# Side-chain changes in a nanobody against a DUF3572 protein

An arginine flanked by two acidic residues stood out in the loop near the target's C-terminus. Beside that loop lay a helical surface where alanine, glycine and leucine mixed with aromatic and charged side chains. The target was a DUF3572 domain-containing protein from Hyphomicrobiales, and the binder was a nanobody (VHH).

Target sequence: MIRDREPPMSLEGAEQLAIKALAFLASEPEELGRFLALAGIGPETLRTAAADPGFLAAVLEYFLENEPLLLVLAARDNIRPTMFAAARFLLDREMSDGDHSA

Starting nanobody: QVQLVESGGGVVQPGRSLRLSCAASGFTISLYDMGWYRQAPGKQRELVASIKDLTGGTKYADSVKGRFTISRDNSKNTMYLQMNSLKPEDTAVYYCAKRGLNGLRDARYVWGQGTQVTVSS

Backbone model:
Amino acid sequence: MIRDREPPMSLEGAEQLAIKALAFLASEPEELGRFLALAGIGPETLRTAAADPGFLAAVLEYFLENEPLLLVLAARDNIRPTMFAAARFLLDREMSDGDHSA
Amino acid sequence: QVQLVESGGGVVQPGRSLRLSCAASGFTISLYDMGWYRQAPGKQRELVASIKDLTGGTKYADSVKGRFTISRDNSKNTMYLQMNSLKPEDTAVYYCAKRGLNGLRDARYVWGQGTQVTVSS
């Protein structure tokens, strides 16, 4: 891990990586189908679910649970594989902030 | 509009079971961390059980482990809490909650209105 020499990933950067992952997933019909089935998203709800703010975070989680797919995208787009975990962690950490306030 | 509606509460004798439901609308539950919380009179709201977004991993408060089971049916956009071997100490208003994502529009918890569970002889 050599991320300390680079600027910390911003929330915007995490979202941009997730959008890239989604675009890749959308170009892979079998993987897209598996993701949608896991998330319980059918054709009739896809448009609404894709507009859901949680959709991008779920796409990142799918890649983190499917390392071969993650490595293909990382290699293709010259992305360090650890960037996926960092992006998901940043989004998830913001969601988890309420543990101390509730 | 995001909305959570709890149901299934009631008055039961110790040792009995109840199943709570949380019907969600305006968002897809499998995309978010979700949870059940409870608040007894004069006490702070406490986490009872949670379920992670896509993967469905679960966590439980020590006081309910082995007795309560959180689950969800993504096709119905509904979360459940199966409560077995109920004790008087489980008496509380039970709330379902959705965690928001910071920076995407929805950074705050969303709460249901709650459903009363009373365990007494």

All structures and binding outcomes here were computed predictions, and none came from an experiment. Residues were numbered sequentially along each chain, without an antibody numbering scheme. Each step was made on the best design so far and compared with it. The starting nanobody could not be placed reliably on the target.

## Step 1: Y32S

The mutation Y32S, in CDR1, gave a predicted loss of binding. Serine kept a hydroxyl group but gave up the ring and reach of tyrosine. Neither version had a dependable modelled position, so the loss could not be traced to a contact. Tyr32 stayed.

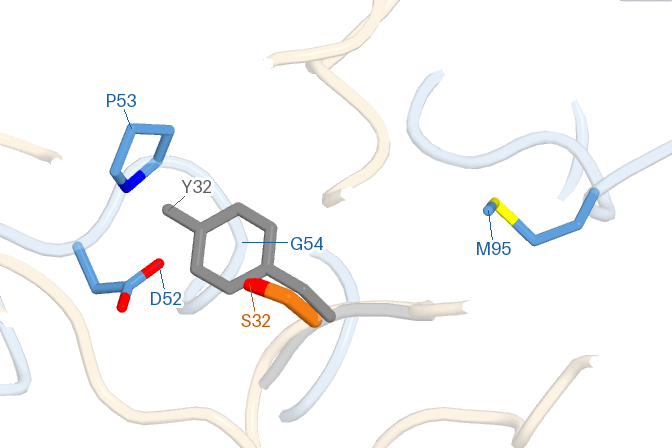
Y32S near target Asp52, Pro53, Gly54 and Met95, with the old side chain gray, the new one orange and target residues blue. Dashes in these pictures mark polar contacts in a single prediction; only those that persist from model to model count as bonds in the text.

## Step 2: L54Y

With L54Y in CDR2, the nanobody was expected to be a weaker binder. A branched aliphatic side chain became a longer aromatic one with a polar tip. The complex remained too uncertain to show whether size or polarity mattered, and Leu54 was retained.

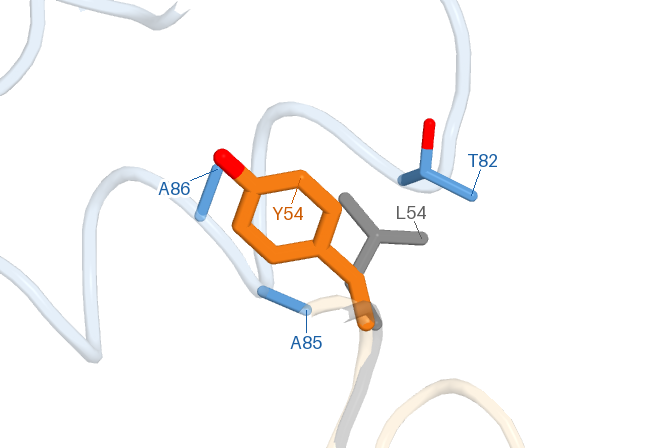
L54Y with target Thr82, Ala85 and Ala86, the old binder overlaid on the new pose.

## Step 3: T55H and L104I

Pairing T55H in CDR2 with L104I in CDR3 left predicted binding about the same. One mutation introduced an imidazole ring, and the other moved a hydrophobic branch closer to the backbone. No trustworthy contacts emerged for either, and the pair was not carried forward.

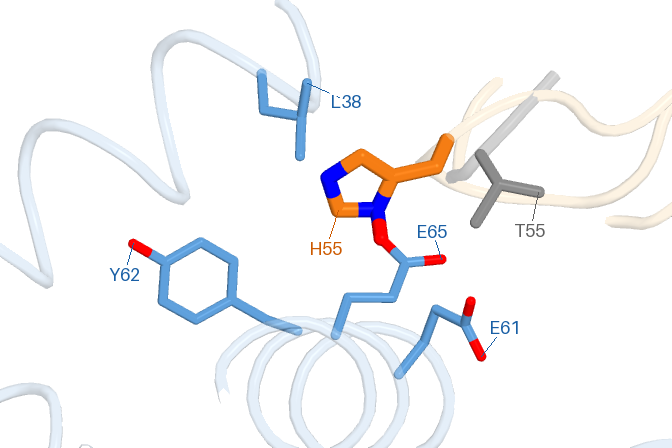
T55H beside target Leu38, Glu61, Tyr62 and Glu65.

## Step 4: L31D

A predicted loss followed L31D in CDR1. Aspartate put a negative charge, which is costly to bury, in place of a hydrophobic group. Without a reliable placement, it was unclear whether that cost applied here. The binder kept Leu31.

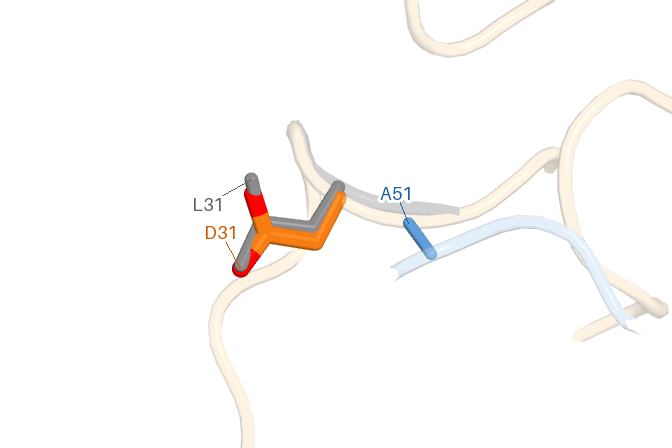
L31D with target Ala51, the old binder overlaid on the new pose.

## Step 5: T55P

The T55P variant was expected to be a weaker binder. Proline removed both a hydroxyl and the backbone amide hydrogen, and it may have restricted the shape of CDR2. There were no dependable contacts against which to check that idea, and Thr55 remained.

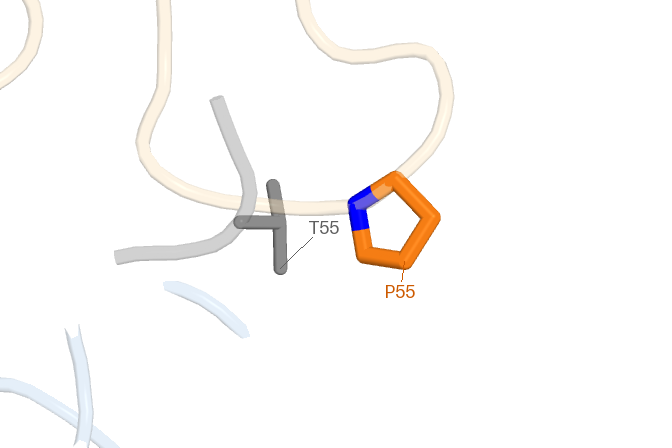
T55P, with the old binder overlaid on the new pose and no target residue near enough to draw.

## Step 6: L54R

L54R produced a predicted loss and was set aside. Arginine, like tyrosine before it, was longer and more polar than leucine. Together the two results suggested a preference for a compact hydrophobic side chain, although neither variant settled convincingly on the target.

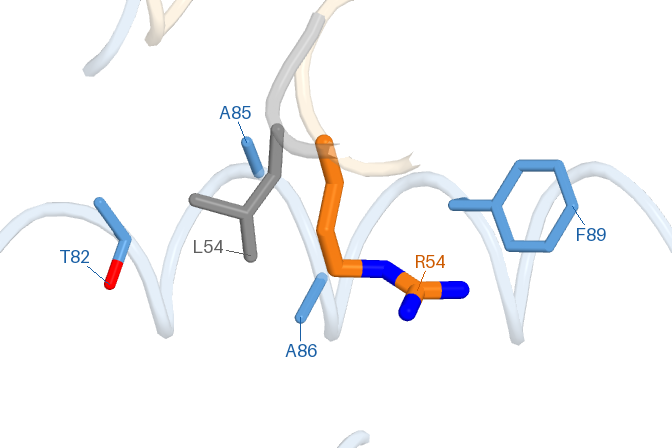
L54R with target Thr82, Ala85, Ala86 and Phe89, the old binder overlaid on the new pose.

## Step 7: D53I

D53I, in CDR2, brought a large predicted gain. The nanobody now took up a well-defined position, with its Ile53 resting against target Ala57, Ala58 and Glu61.

The alanines offered a small nonpolar patch on a helix, and the glutamate could extend it with the carbon stem of its side chain. Isoleucine plausibly suited that surface, whereas aspartate would have had to shed water and approach another negative charge. The variant became the best design so far.

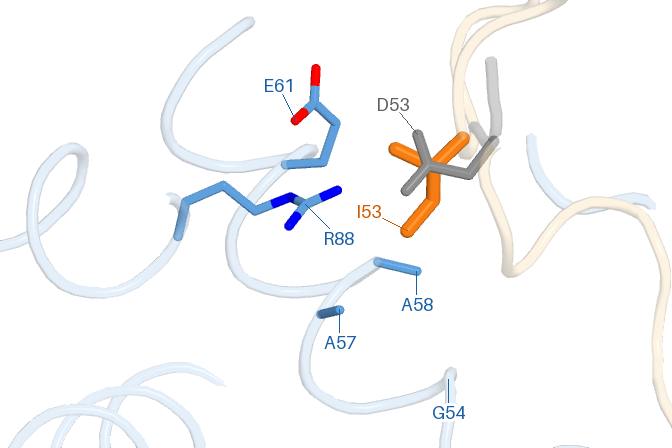
D53I among target Gly54, Ala57, Ala58, Glu61 and Arg88.

## Step 8: S30L

After S30L in CDR1, the design was expected to be a much weaker binder. Binder Ser30 had touched target Ala39 and formed a hydrogen bond to its backbone. Leucine preserved the touch but could not supply the bond. Elsewhere, binder Arg105 lost its hydrogen bond to the backbone of target Ala50, while the backbone of binder Ala107 gained one to target Arg93. A small polar residue seemed to fit best beside Ala39, and Ser30 stayed.

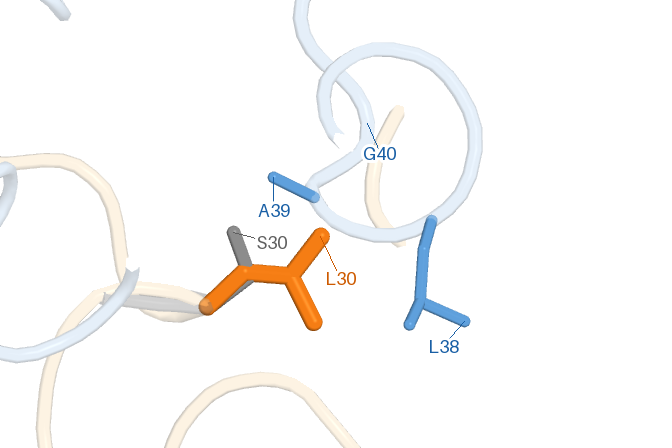
S30L next to target Leu38, Ala39 and Gly40.

## Step 9: G100W and D106E

The CDR3 mutations G100W and D106E together caused a large predicted loss. Binder Gly100 had shared a backbone hydrogen bond with target Arg93, and binder Asp106 had formed a salt bridge with the same arginine. Trp100 instead lay against target Arg93 and Glu94, and Glu106 found no lasting partner.

The whole nanobody shifted. Its Arg105 reached target Phe89, but its Asp33 lost a salt bridge to target Arg88, and its Leu101 and Asn102 left target Ala57 and Leu11, respectively. The added bulk may have displaced the loop, though neither mutation could be blamed alone. Both were dropped.

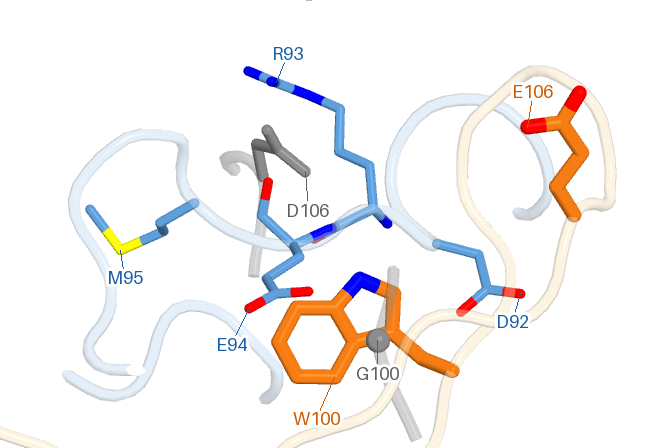
G100W and D106E with target Asp92, Arg93, Glu94 and Met95, the old binder overlaid on the new pose.

## Step 10: Y109D

With Y109D in CDR3, the nanobody was expected to be a stronger binder. Tyr109 had leaned on target Met95. Aspartate maintained that contact and added a salt bridge to target Arg93, which apparently outweighed its closeness to the negative charge of target Asp99.

The surrounding contacts also changed. Binder Arg99 met target Met95, and binder Leu104 met target Leu56 and Leu91. Hydrogen bonds from binder Gly100, Leu104 and Arg105 to target Arg93, Glu15 and Ala50, respectively, disappeared. The benefit may therefore have involved more than the charge pair. Asp109 was carried forward alongside Ile53.

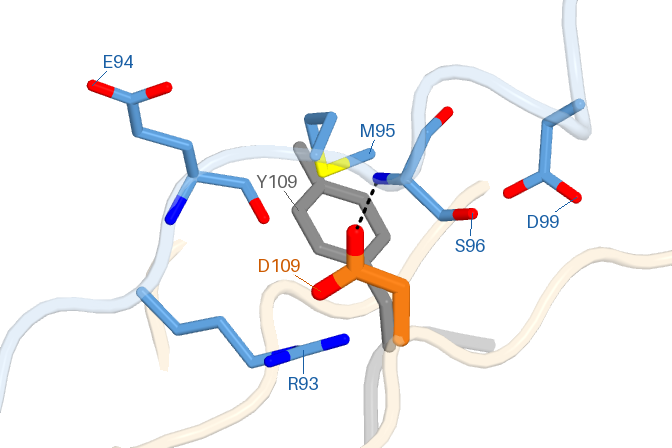
Y109D beside target Arg93, Glu94, Met95, Ser96 and Asp99.

## Step 11: T55Y and L101F

Combining T55Y in CDR2 with L101F in CDR3 yielded a predicted gain. Binder Thr55 had reached only target Glu65, whereas tyrosine spread across Leu38, Glu61, Tyr62 and Glu65 and formed a hydrogen bond to Asn66. Binder Leu101 had touched target Ala57, and phenylalanine extended this to Gly54 and Leu91.

Binder Arg99 also gained contact with target Arg93, while binder Ile53, Leu104 and Asp106 parted from target Arg88, Leu56 and Pro53, respectively. The rings probably covered helical surface that the smaller residues had left open, but their contributions could not be separated. Both entered the best design so far.

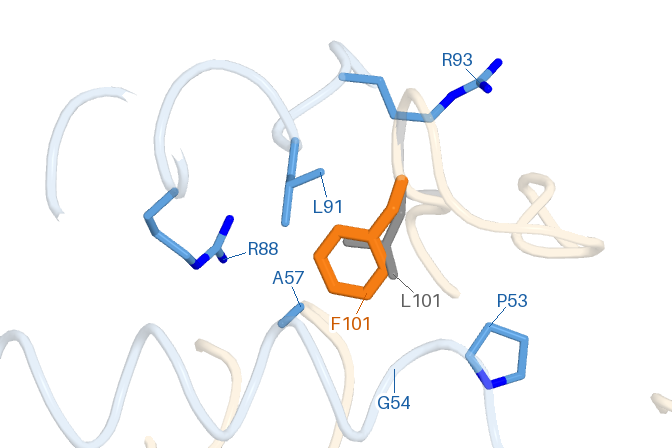
L101F among target Pro53, Gly54, Ala57, Arg88, Leu91 and Arg93.

## Step 12: L31D

Made on this background, L31D led to a large predicted loss. Binder Leu31 had nestled against target Asp52, Gly54 and Phe55, and with aspartate the nanobody could no longer be placed reliably. A carboxylate was probably ill suited to a spot bordered by a phenyl ring and another acid. That reading agreed with step 4, and Leu31 was kept.

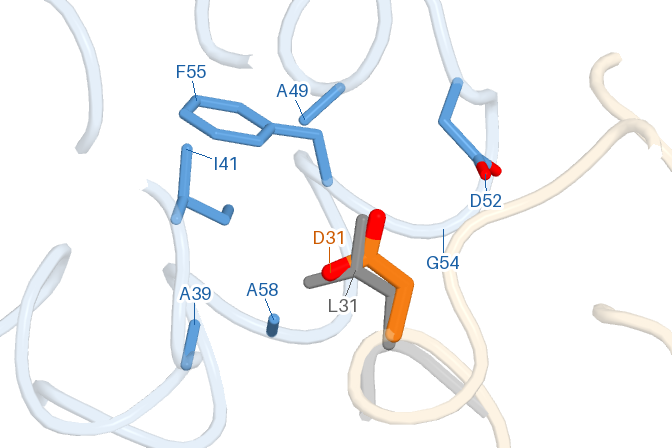
L31D near target Ala39, Ile41, Asp52, Gly54 and Phe55, the variant overlaid on the earlier design's pose.

## Step 13: S30F and L104I

The variant carrying S30F and L104I was expected to be a weaker binder. Phe30 still touched target Ala39 but lacked serine's hydrogen bond to its backbone. Ile104 held on to target Pro53 and Leu91 but lost leucine's contact with Glu15. The earlier S30L result made position 30 a plausible cause, although L104I was not tested alone. Neither mutation was retained.

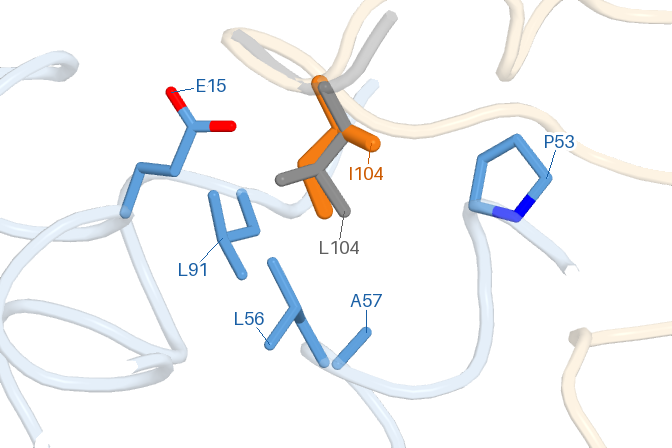
L104I among target Glu15, Pro53, Leu56, Ala57 and Leu91.

## Step 14: I53E

I53E resulted in a predicted loss. Glutamate formed a salt bridge with target Arg88, but it gave up isoleucine's contacts with target Ala57 and Ala58 and sat against the like-charged Glu61. The new ion pair apparently could not repay the lost packing and the repulsion. Both acidic residues had now fared worse here than isoleucine, which stayed.

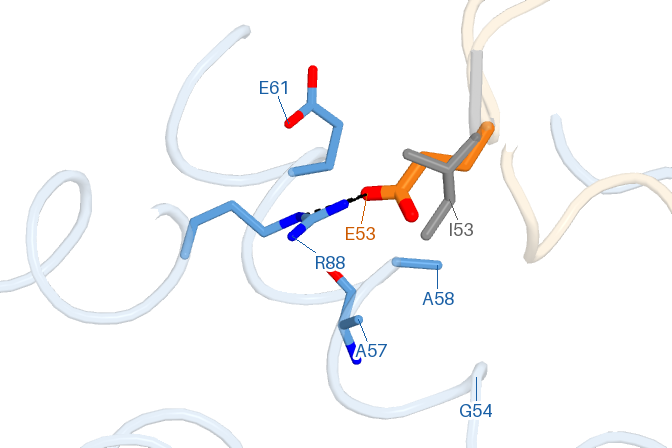
I53E with target Gly54, Ala57, Ala58, Glu61 and Arg88.

## Step 15: F27L

Predicted binding was essentially unchanged by F27L in CDR1. Either side chain only grazed target Asp52, so the ring seemed to contribute little to the interface. Farther away, binder Leu104 exchanged target Pro53 for Leu56, and the backbone of binder Ala107 gained a hydrogen bond to target Arg93. The best design so far kept Phe27.

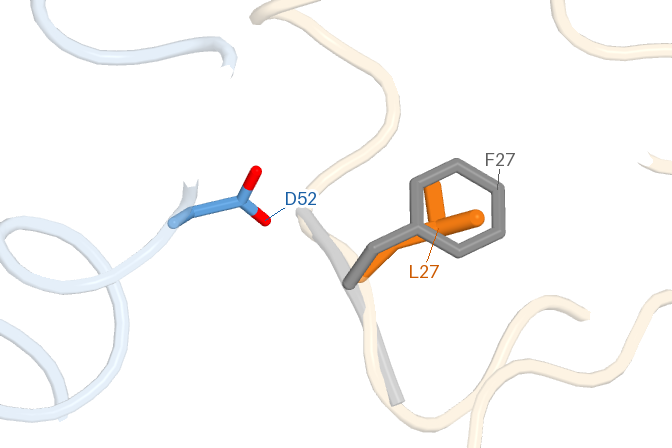
F27L near target Asp52.

## Step 16: S30W and Y32N

With S30W and Y32N together, the nanobody was expected to be a far weaker binder. Trp30 preserved both the contact with target Ala39 and a hydrogen bond to its backbone. Asn32 still formed a hydrogen bond to target Asp52, but it lost tyrosine's packing against Asp52 and Gly54 and its bond to the Gly54 backbone. Binder Phe101 picked up target Pro53.

The missing ring offered one explanation, consistent with Y32S. Bulk at position 30 offered another, since every larger residue tried there had accompanied a predicted loss, with or without the hydrogen bond. Both mutations were discarded.

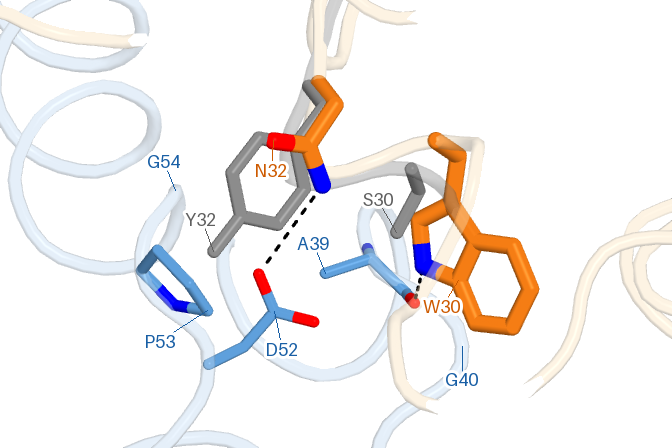
S30W and Y32N with target Ala39, Gly40, Asp52, Pro53 and Gly54.

## Step 17: Y55F

Y55F made no appreciable difference to predicted binding. Phenylalanine covered the same target residues, Leu38, Glu61, Tyr62 and Glu65, but could not form the hydrogen bond to Asn66. Because only the hydroxyl had been removed, the comparison suggested that whatever this position contributed came mainly from the ring. Tyr55 remained.

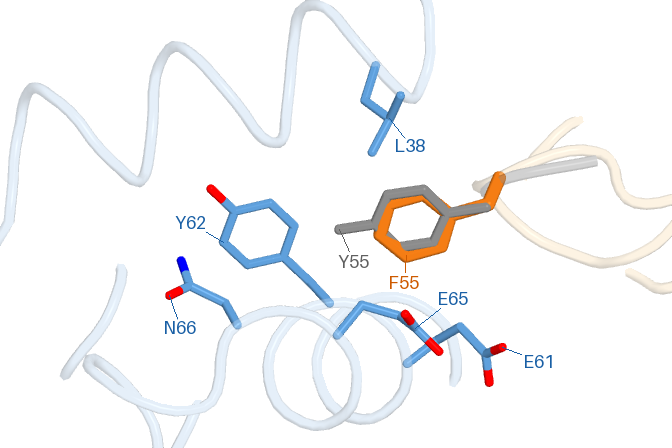
Y55F against target Leu38, Glu61, Tyr62, Glu65 and Asn66.

## Step 18: R99Q

After R99Q in CDR3, the design was expected to bind about as well as before. Like arginine, glutamine lay along target Arg93 and Met95, and it added a hydrogen bond to the Arg93 backbone. The positive charge thus appeared dispensable, and the extra bond brought no evident net benefit. Arg99 was left in place.

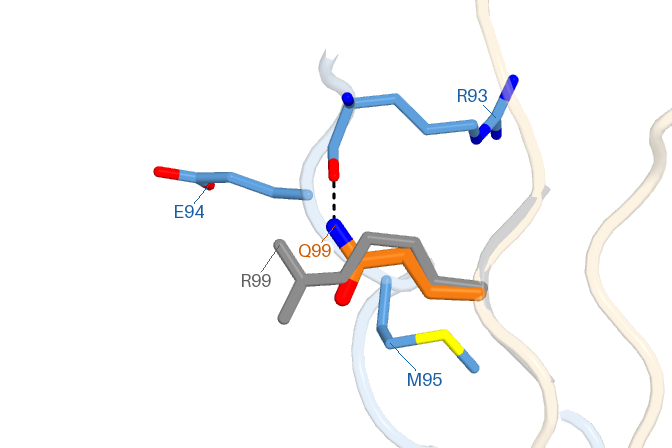
R99Q beside target Arg93, Glu94 and Met95.

## The resulting design: D53I, T55Y, L101F and Y109D

The best design overall came from step 11 and carried D53I, T55Y, L101F and Y109D. It was expected to be a much stronger binder than the starting nanobody, and its interface was modelled with confidence.

Final nanobody: QVQLVESGGGVVQPGRSLRLSCAASGFTISLYDMGWYRQAPGKQRELVASIKILYGGTKYADSVKGRFTISRDNSKNTMYLQMNSLKPEDTAVYYCAKRGFNGLRDARDVWGQGTQVTVSS

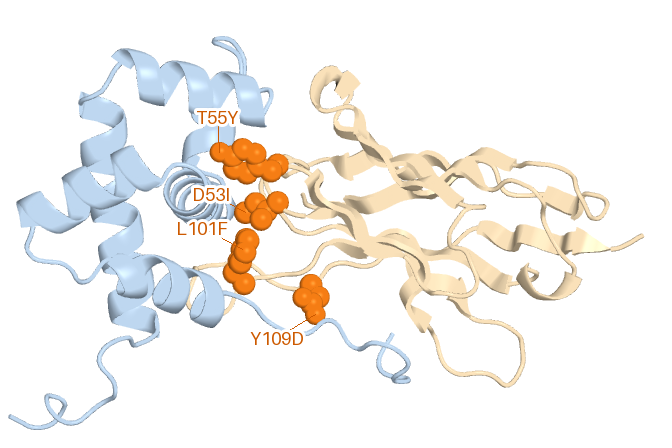
The whole final complex, with the target pale blue, the binder pale orange and the side chains that differ from the start as orange spheres.

## What the predictions favored against this target

On the target's helices, the predictions favored hydrophobic cover. The clearest case was binder Ile53 over target Ala57 and Ala58. Binder Leu31 lay against target Gly54 and Phe55, and binder Leu54 against target Phe35, Leu38, Ala39 and Tyr62. Aromatic rings at binder positions 55 and 101 were favored as a pair, with the hydroxyl at 55 optional.

Around that core, they favored well-matched polar groups: a small serine at binder position 30 for the backbone of target Ala39, a tyrosine at 32 for target Asp52 and Gly54, and an aspartate at 109 for target Arg93, the arginine between two acids. Binder Lys52 paired with target Glu61, and binder Asn102 bonded to the target backbone from Leu90 to Asp92, although neither was varied. Binder positions 27 and 99 tolerated the substitutions tried.

The predictions disfavored acids at binder positions 31 and 53, bulky residues at 30 and small replacements for Tyr32. Tyrosine or arginine at 54 and proline at 55 also fared poorly, though only on a background with no reliable placement. The G100W and D106E pair was likewise one to avoid, as it disrupted the modelled contacts with target Arg93.